Side-chain changes in a nanobody against a Conexibacter endonuclease domain-containing protein

Target, the endonuclease domain-containing protein from Conexibacter: MVRHHELPRPQTNAIVHGREVDAWWPSARLAVELDGWQDHGTRRAFQRDREKANSLAERGVTLLRFTHHDTVDRPAAVAGQISRMLERAASS

Starting nanobody, numbered sequentially along the chain: QVQLVESGGGLVRTGGSLRLSCAASGSISSLNAMKWYRQAPGLQREWIATILFNGGTGYASSVEGRFTGSRENEETVYLYLNNLEPEDTAVYYCEVVDLLTGKTYWGQGTQVTVSS

This is the structural model for those sequences.
Amino acid sequence: MVRHHELPRPQTNAIVHGREVDAWWPSARLAVELDGWQDHGTRRAFQRDREKANSLAERGVTLLRFTHHDTVDRPAAVAGQISRMLERAASS
Amino acid sequence: QVQLVESGGGLVRTGGSLRLSCAASGSISSLNAMKWYRQAPGLQREWIATILFNGGTGYASSVEGRFTGSRENEETVYLYLNNLEPEDTAVYYCEVVDLLTGKTYWGQGTQVTVSS
Repeated sequence: MVRHHELPRPQTNAIVHGREVDAWWPSARLAVELDGWQDHGTRRAFQRDREKANSLAERGVTLLRFTHHDTVDRPAAVAGQISRMLERAASS
Repeated sequence: QVQLVESGGGLVRTGGSLRLSCAASGSISSLNAMKWYRQAPGLQREWIATILFNGGTGYASSVEGRFTGSRENEETVYLYLNNLEPEDTAVYYCEVVDLLTGKTYWGQGTQVTVSS
């Protein structure tokens, strides 16, 4: 009964199909990236982010990205979204 | 369940430096953000720095360039206080945010006193 409330621990700083991600749940095929305060919206950075996301999606990996604002100001929302994705993966 | 212990405070002269530490014990997720606040007498508690689980840092403008945060591991972060001024005198608090549970925890604080 407690398993749905206790989230599995991720691998941190993981390499997934040649791409580094901040957190990785292999069984759920879920990756998380957390942007820092020095996030830059340059065209090159935007293009690289899209290429990473598309590459991971081709391999069946779901990538969630959160801003530092999300983690600092809305930690429960971040935890909730991760939890829902992990629960969805377990029931599929 | 999670306990936070701040340490490293003390008395230092203007222009001096200190290193504060915040150590979490208990069952804390590796996905966490550790935040520093301070509260001077008669003032509201002020956010001053955040250290994310991936090592990313952010600072309030009042301390940027003088204070530096770093992460030692999943449970421990430091705050280096440089070029201290009397207005930096405050109790410094650590807050940890567990991003897997959404829960937050606070330490009891460590006193920093900067004399002229």

All structures and binding effects described here are predicted by computation, and none is measured experimentally.

1. The variant with A33->P in CDR1 and G58->S in CDR2 scores far below the starting design. Binder A33 has no stable target contact, and G58 only grazes target W37. The variant cannot be placed reliably, perhaps because proline strains the backbone, though the two effects are not separated.

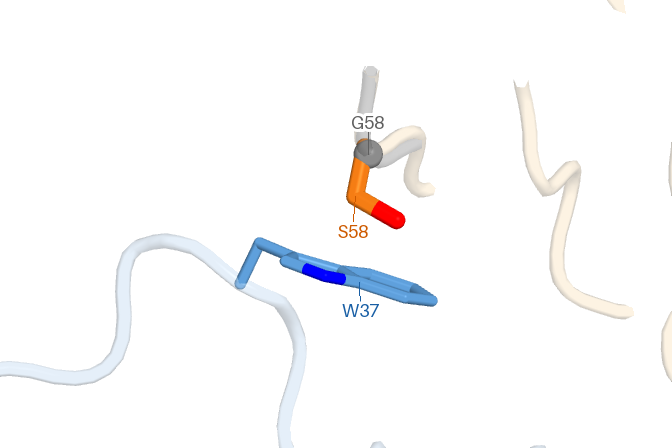
G58->S near target W37, overlaid on the earlier pose, with the old side chain gray, the new one orange and target residues blue. Each close-up shows one of several predicted models, with close polar atoms joined by dashes; only those that persist from model to model count as bonds in the text.

2. Together, S29->P and S30->D in CDR1 and N54->Y in CDR2 are predicted to be strongly deleterious. The serines only skim the target, but binder N54 hydrogen-bonds to target D22 and the backbone of L34. Tyrosine probably cannot reproduce that short-range geometry, although no dependable pose is available to show it.

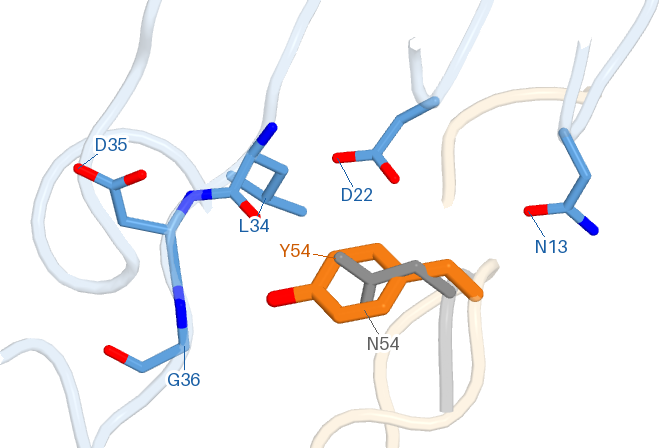
N54->Y overlaid on the earlier pose, near target D22 and L34.

3. With V97->I and G102->P in CDR3, computed binding goes up. Binder I97 keeps valine's contact with target P75 and also reaches V72, while P102 rests against target A76 and A79, which glycine only brushed. Both add nonpolar surface against a nonpolar helical patch. Binder L100 also gains a backbone hydrogen bond to target L7 and loses contact with W25. This variant becomes the running best.

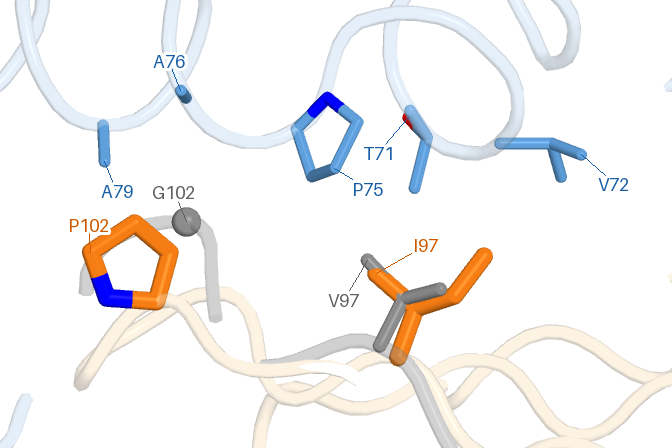
V97->I and G102->P beside target V72, P75, A76 and A79.

4. Combining F53->L in CDR2 with L100->F in CDR3 is predicted to be very harmful. In the running best, binder F53 lies against target D22 and L34, and L100 against target L7, R9 and P10. The variant has no trustworthy pose, and either change of shape could be responsible.

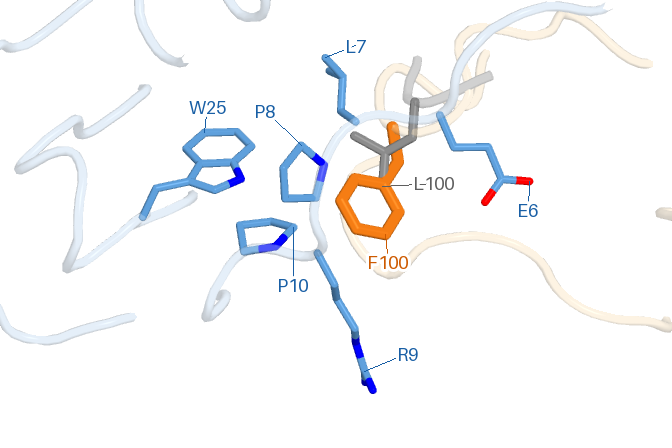
L100->F near target L7, R9 and P10.

5. L100->M alone is predicted to be neutral. Methionine retains the contacts with target L7, R9 and P10 and the backbone hydrogen bond to L7, as suits a flexible, nonpolar chain of similar volume. The running best keeps leucine.

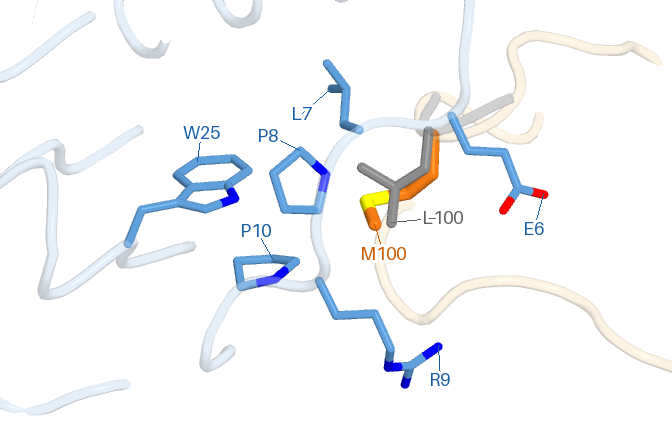
L100->M beside target L7, R9 and P10.

6. The variant carrying S30->G, L52->W and G58->S scores above the running best. Binder L52 touched target L34 and W37; the larger indole keeps L34, reaches helical H68 and V72, and hydrogen-bonds to T71. Binder S58 now meets target W37, while G30 stays marginal. These gains plausibly outweigh losing binder T50's contact with target W37 and the backbone bond from binder L100. All three mutations are carried forward, which casts suspicion on the proline in variant 1.

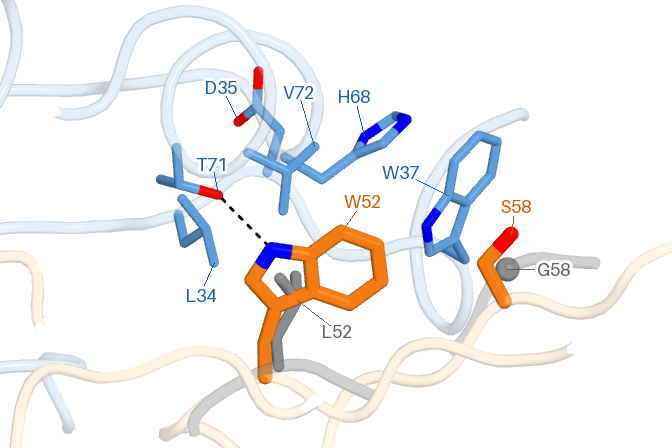
L52->W and G58->S among target L34, W37, H68, T71 and V72.

7. Computed binding goes down sharply with I28->K and N54->W. Binder I28 sits at the edge of target R9, where lysine would bring like charges together, and tryptophan replaces the amide that bonds to target D22. Either may matter, but the complex is too uncertain to tell.

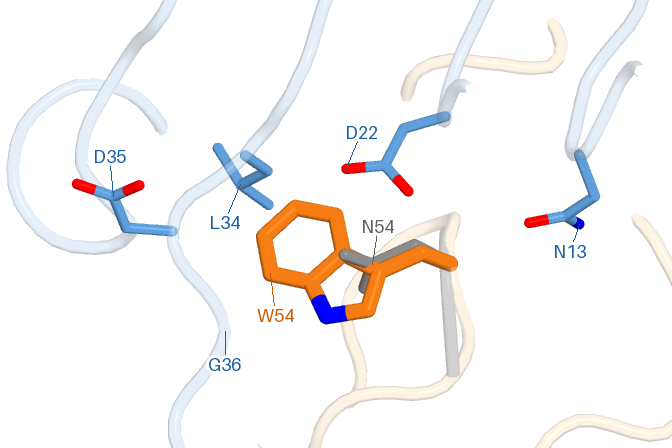
N54->W overlaid on the earlier pose, near target D22 and L34.

8. G30->S, F53->W and N54->S together score far below the running best. The first restores a starting residue, so the CDR2 pair seems the likelier cause: tryptophan may crowd target D22 and L34, and serine may fall short of D22. No reliable pose emerges.

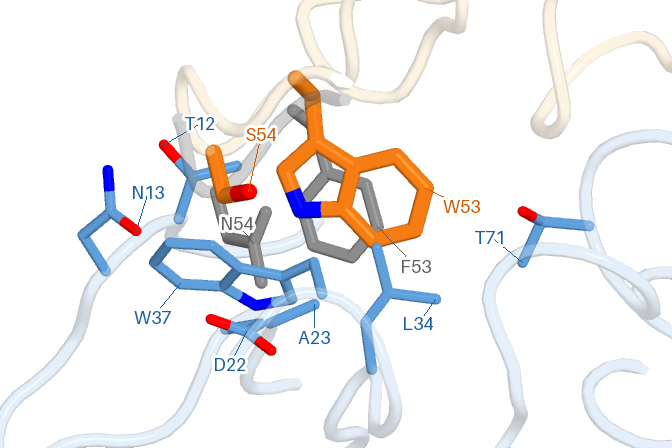
F53->W and N54->S near target T12, D22 and L34.

9. The set S27->G, G30->A and S58->N is predicted to be highly deleterious. Glycine removes the hydroxyl of binder S27, a residue that hydrogen-bonds to target R9, and asparagine puts a larger polar group by target W37. With the binding mode unresolved, blame cannot be assigned.

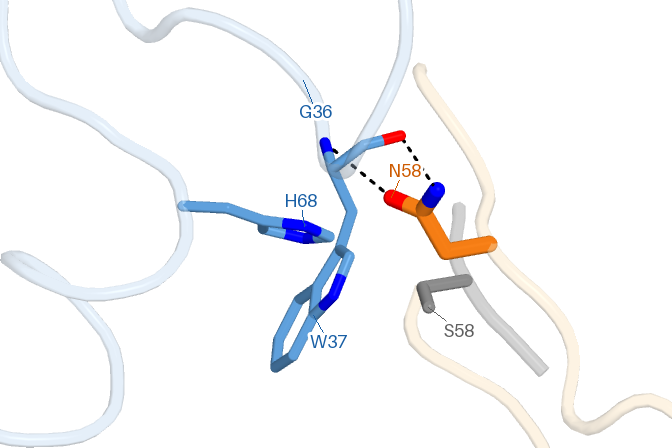
S58->N near target W37 and H68.

10. For F53->I with L100->Y, computed binding goes down steeply. As in variant 4, the ring beside target D22 and L34 becomes aliphatic, while the leucine beside target L7 and R9 becomes aromatic. Again the nanobody finds no well-defined position.

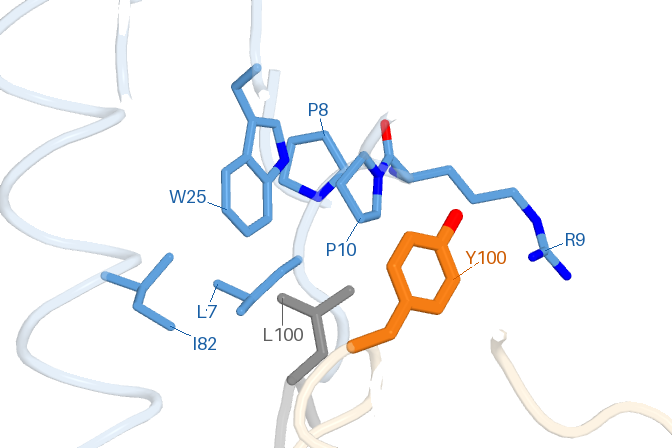
L100->Y near target L7, R9 and P10.

11. G55->V in CDR2 with L100->K is predicted to be severely harmful. Binder G55 makes no lasting contact but may permit a turn that valine resists. Lysine would place a positive charge between nonpolar target L7 and cationic R9. Both explanations are tentative, since the pose is uncertain.

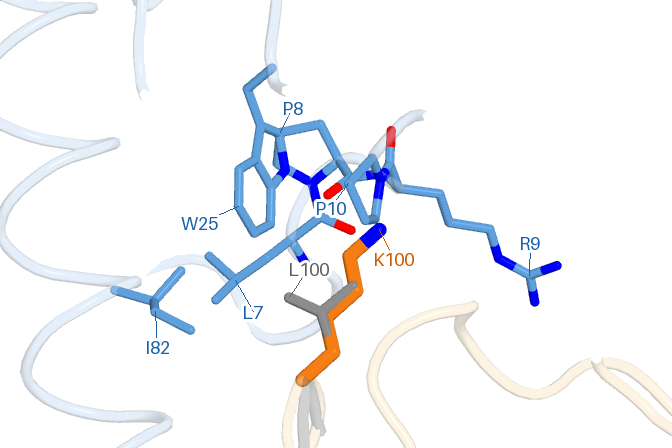
L100->K overlaid on the earlier pose, near target L7 and R9.

12. The single mutation I97->T scores far below the running best. Threonine still touches target P75 but loses V72, and binder L100 loses target R9. Like isoleucine, threonine is β-branched, so its shorter reach and polar hydroxyl are the likely liabilities on this nonpolar surface.

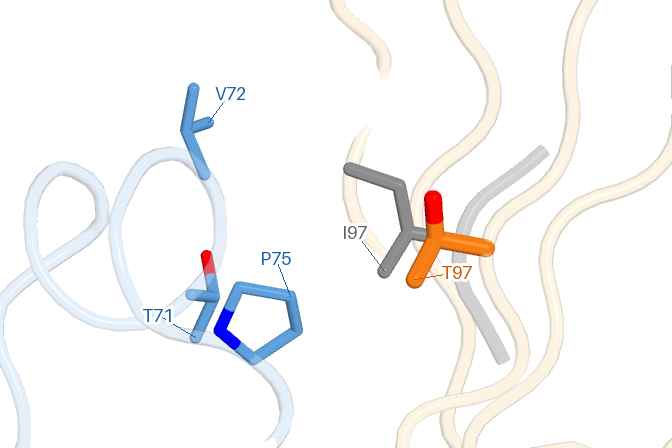
I97->T beside target V72 and P75.

13. S29->V makes computed binding go down markedly. Serine only grazed target R9, and valine makes similarly slight contact with L7, R9 and P10. Elsewhere, binder L100 gains target W25, but binder I97 and L99 lose target P75, and framework K35 loses target V72. Added bulk at the rim may shift the nanobody away from the helical patch.

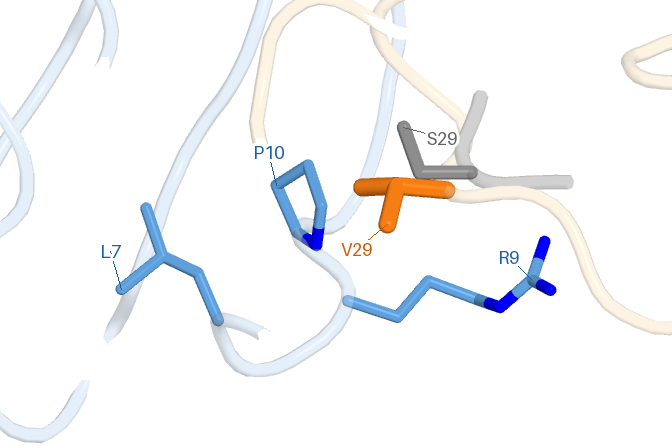
S29->V near target L7, R9 and P10.

14. A33->V, W52->Q and S58->I are jointly predicted to be harmless. Binder Q52 keeps target L34 and hydrogen-bonds to H68 and T71, I58 touches target W37 and H68, and V33 remains peripheral. Among other shifts, target V72 loses its contacts with binder positions 35, 52 and 97, and binder N54 loses its bond to target D22. Gains and losses appear to cancel, and the running best is retained.

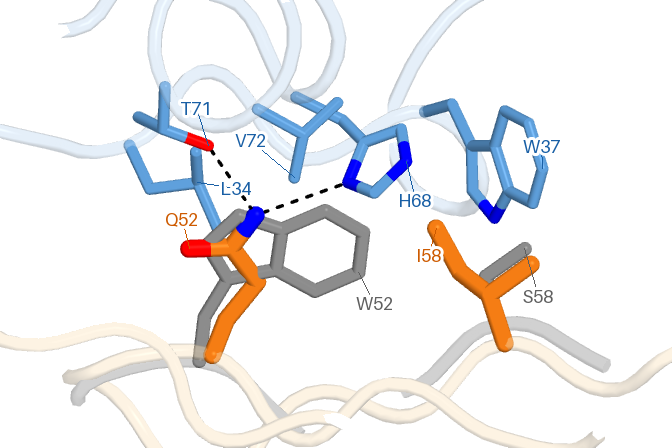
W52->Q and S58->I among target L34, W37, H68 and T71.

15. P102->A is predicted to be beneficial. Alanine keeps proline's contact with target A76 and gives up A79, so the contacts do not explain the gain. A methyl group may supply enough nonpolar surface without constraining the CDR3 backbone. This variant becomes the running best.

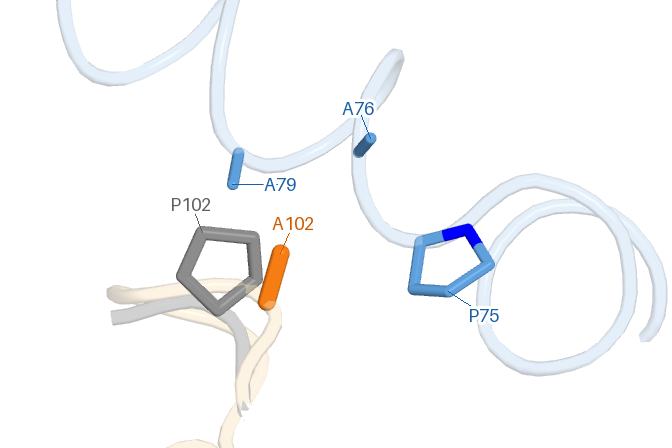
P102->A beside target P75, A76 and A79.

16. With S29->W, the design scores far below the running best. The indole lies against target H4, L7, P8 and R9, much more than serine reached, and CDR3 gains some contacts. However, binder S27 loses its bond to target R9, I97 loses target P75, and L100 loses target L7. As with valine, a larger residue here seems to unsettle the existing fit.

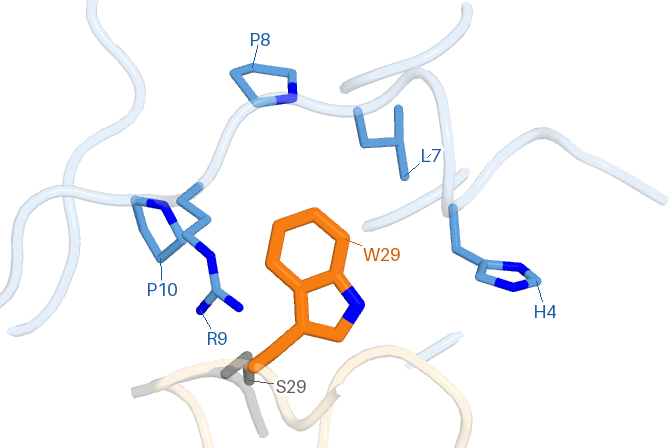
S29->W beside target H4, L7, P8 and R9.

17. I28->F, W52->L and A102->G together are predicted to be strongly harmful. The backbone hydrogen bond from binder position 28 to target R9 disappears, as does the bond from S27. Binder L52 touches only target T71, without tryptophan's hydrogen bond, and G102 gives up target A76. Several parts of the interface thin out at once.

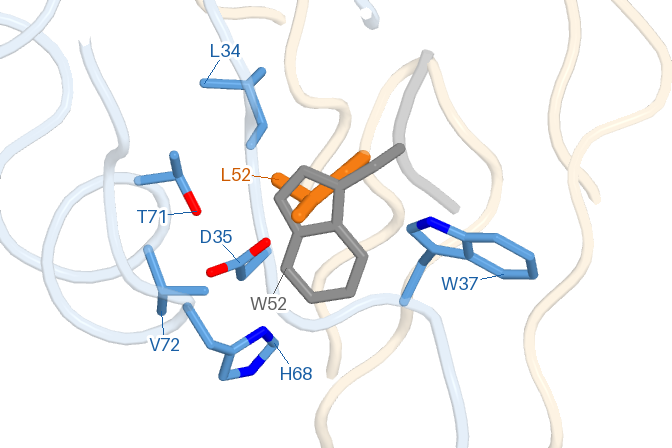
W52->L near target L34, H68, T71 and V72.

18. Computed binding goes down substantially with L31->M and W52->N. Binder M31 keeps target P10 and W25 and adds A23. Binder N52 hydrogen-bonds to target H68 and T71, much as glutamine did, but misses V72. The binder also loses S27's bond to target R9, I97's contact with V72 and L100's with L7. Glutamine was tolerated alongside different mutations, so the amide alone does not explain the drop.

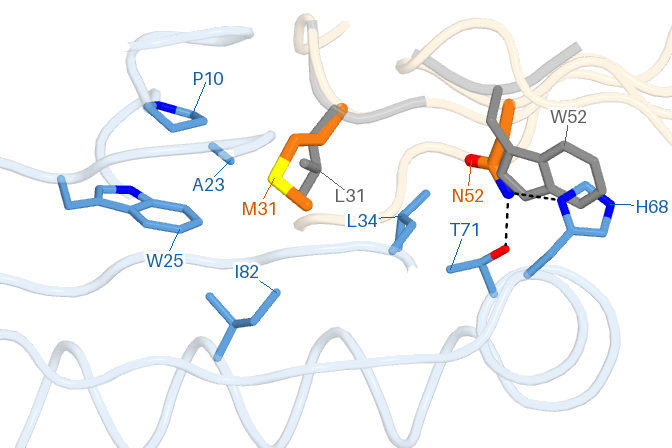
W52->N and L31->M with target P10, A23, W25, L34, H68 and T71.

19. The pair W52->L and A102->G scores far below the running best. Binder L52 only brushes target L34, G36 and T71, G102 only skims the helix around target A76, and S27 again loses its bond to target R9. These two reversions therefore suffice for a large predicted loss without the I28->F of variant 17.

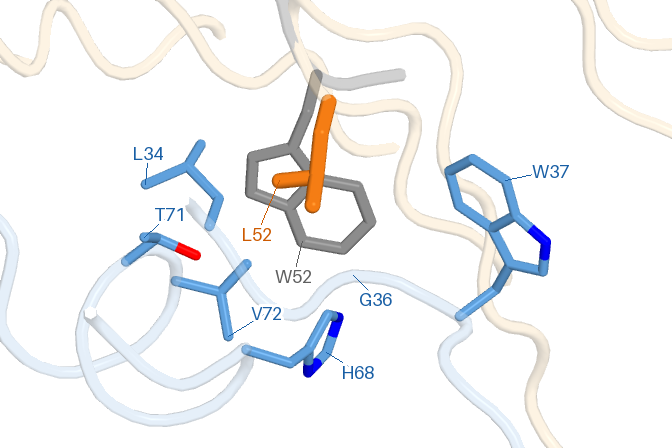
W52->L near target L34, G36 and T71.

The best design overall is variant 15, which carries S30->G, L52->W, G58->S, V97->I and G102->A. It scores far above the start, and its interface is predicted with confidence.

Final nanobody: QVQLVESGGGLVRTGGSLRLSCAASGSISGLNAMKWYRQAPGLQREWIATIWFNGGTSYASSVEGRFTGSRENEETVYLYLNNLEPEDTAVYYCEVIDLLTAKTYWGQGTQVTVSS

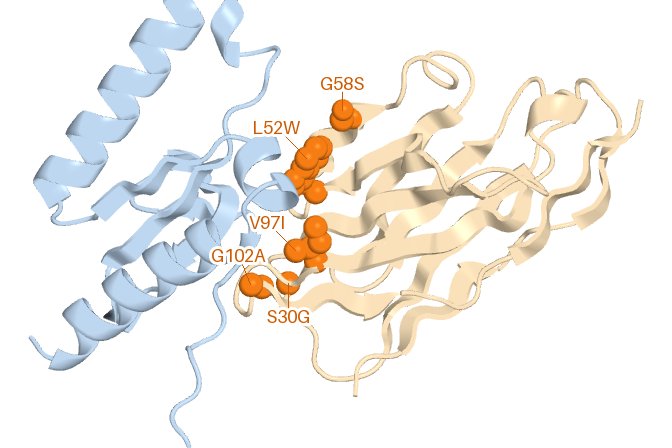
The final complex, with the target pale blue, the binder pale orange and the side chains that differ from the start as orange spheres.

Against the target's helical patch at T71, V72, P75 and A76, the predictions favor nonpolar CDR3 side chains: isoleucine rather than threonine at binder position 97, leucine at 99, and a small alanine at 102. At binder position 52 they favor tryptophan, which spans target L34, H68 and V72 and hydrogen-bonds to T71. Glutamine can serve there in one combination, while variants with asparagine or a return to leucine fare poorly.

Beside target D22 and L34, the predictions favor keeping binder F53 and the hydrogen-bonding N54, although these are only ever changed along with other residues. At the target's L7–T12 loop, they favor hydrogen bonds to R9 from binder S27 and the I28 backbone, and to T12 from framework E74. Binder L31 covers target P10 and W25, and position 100 suits leucine or methionine. The predictions argue against enlarging binder S29 to valine or tryptophan and, less directly, against aromatic or positively charged residues at position 100.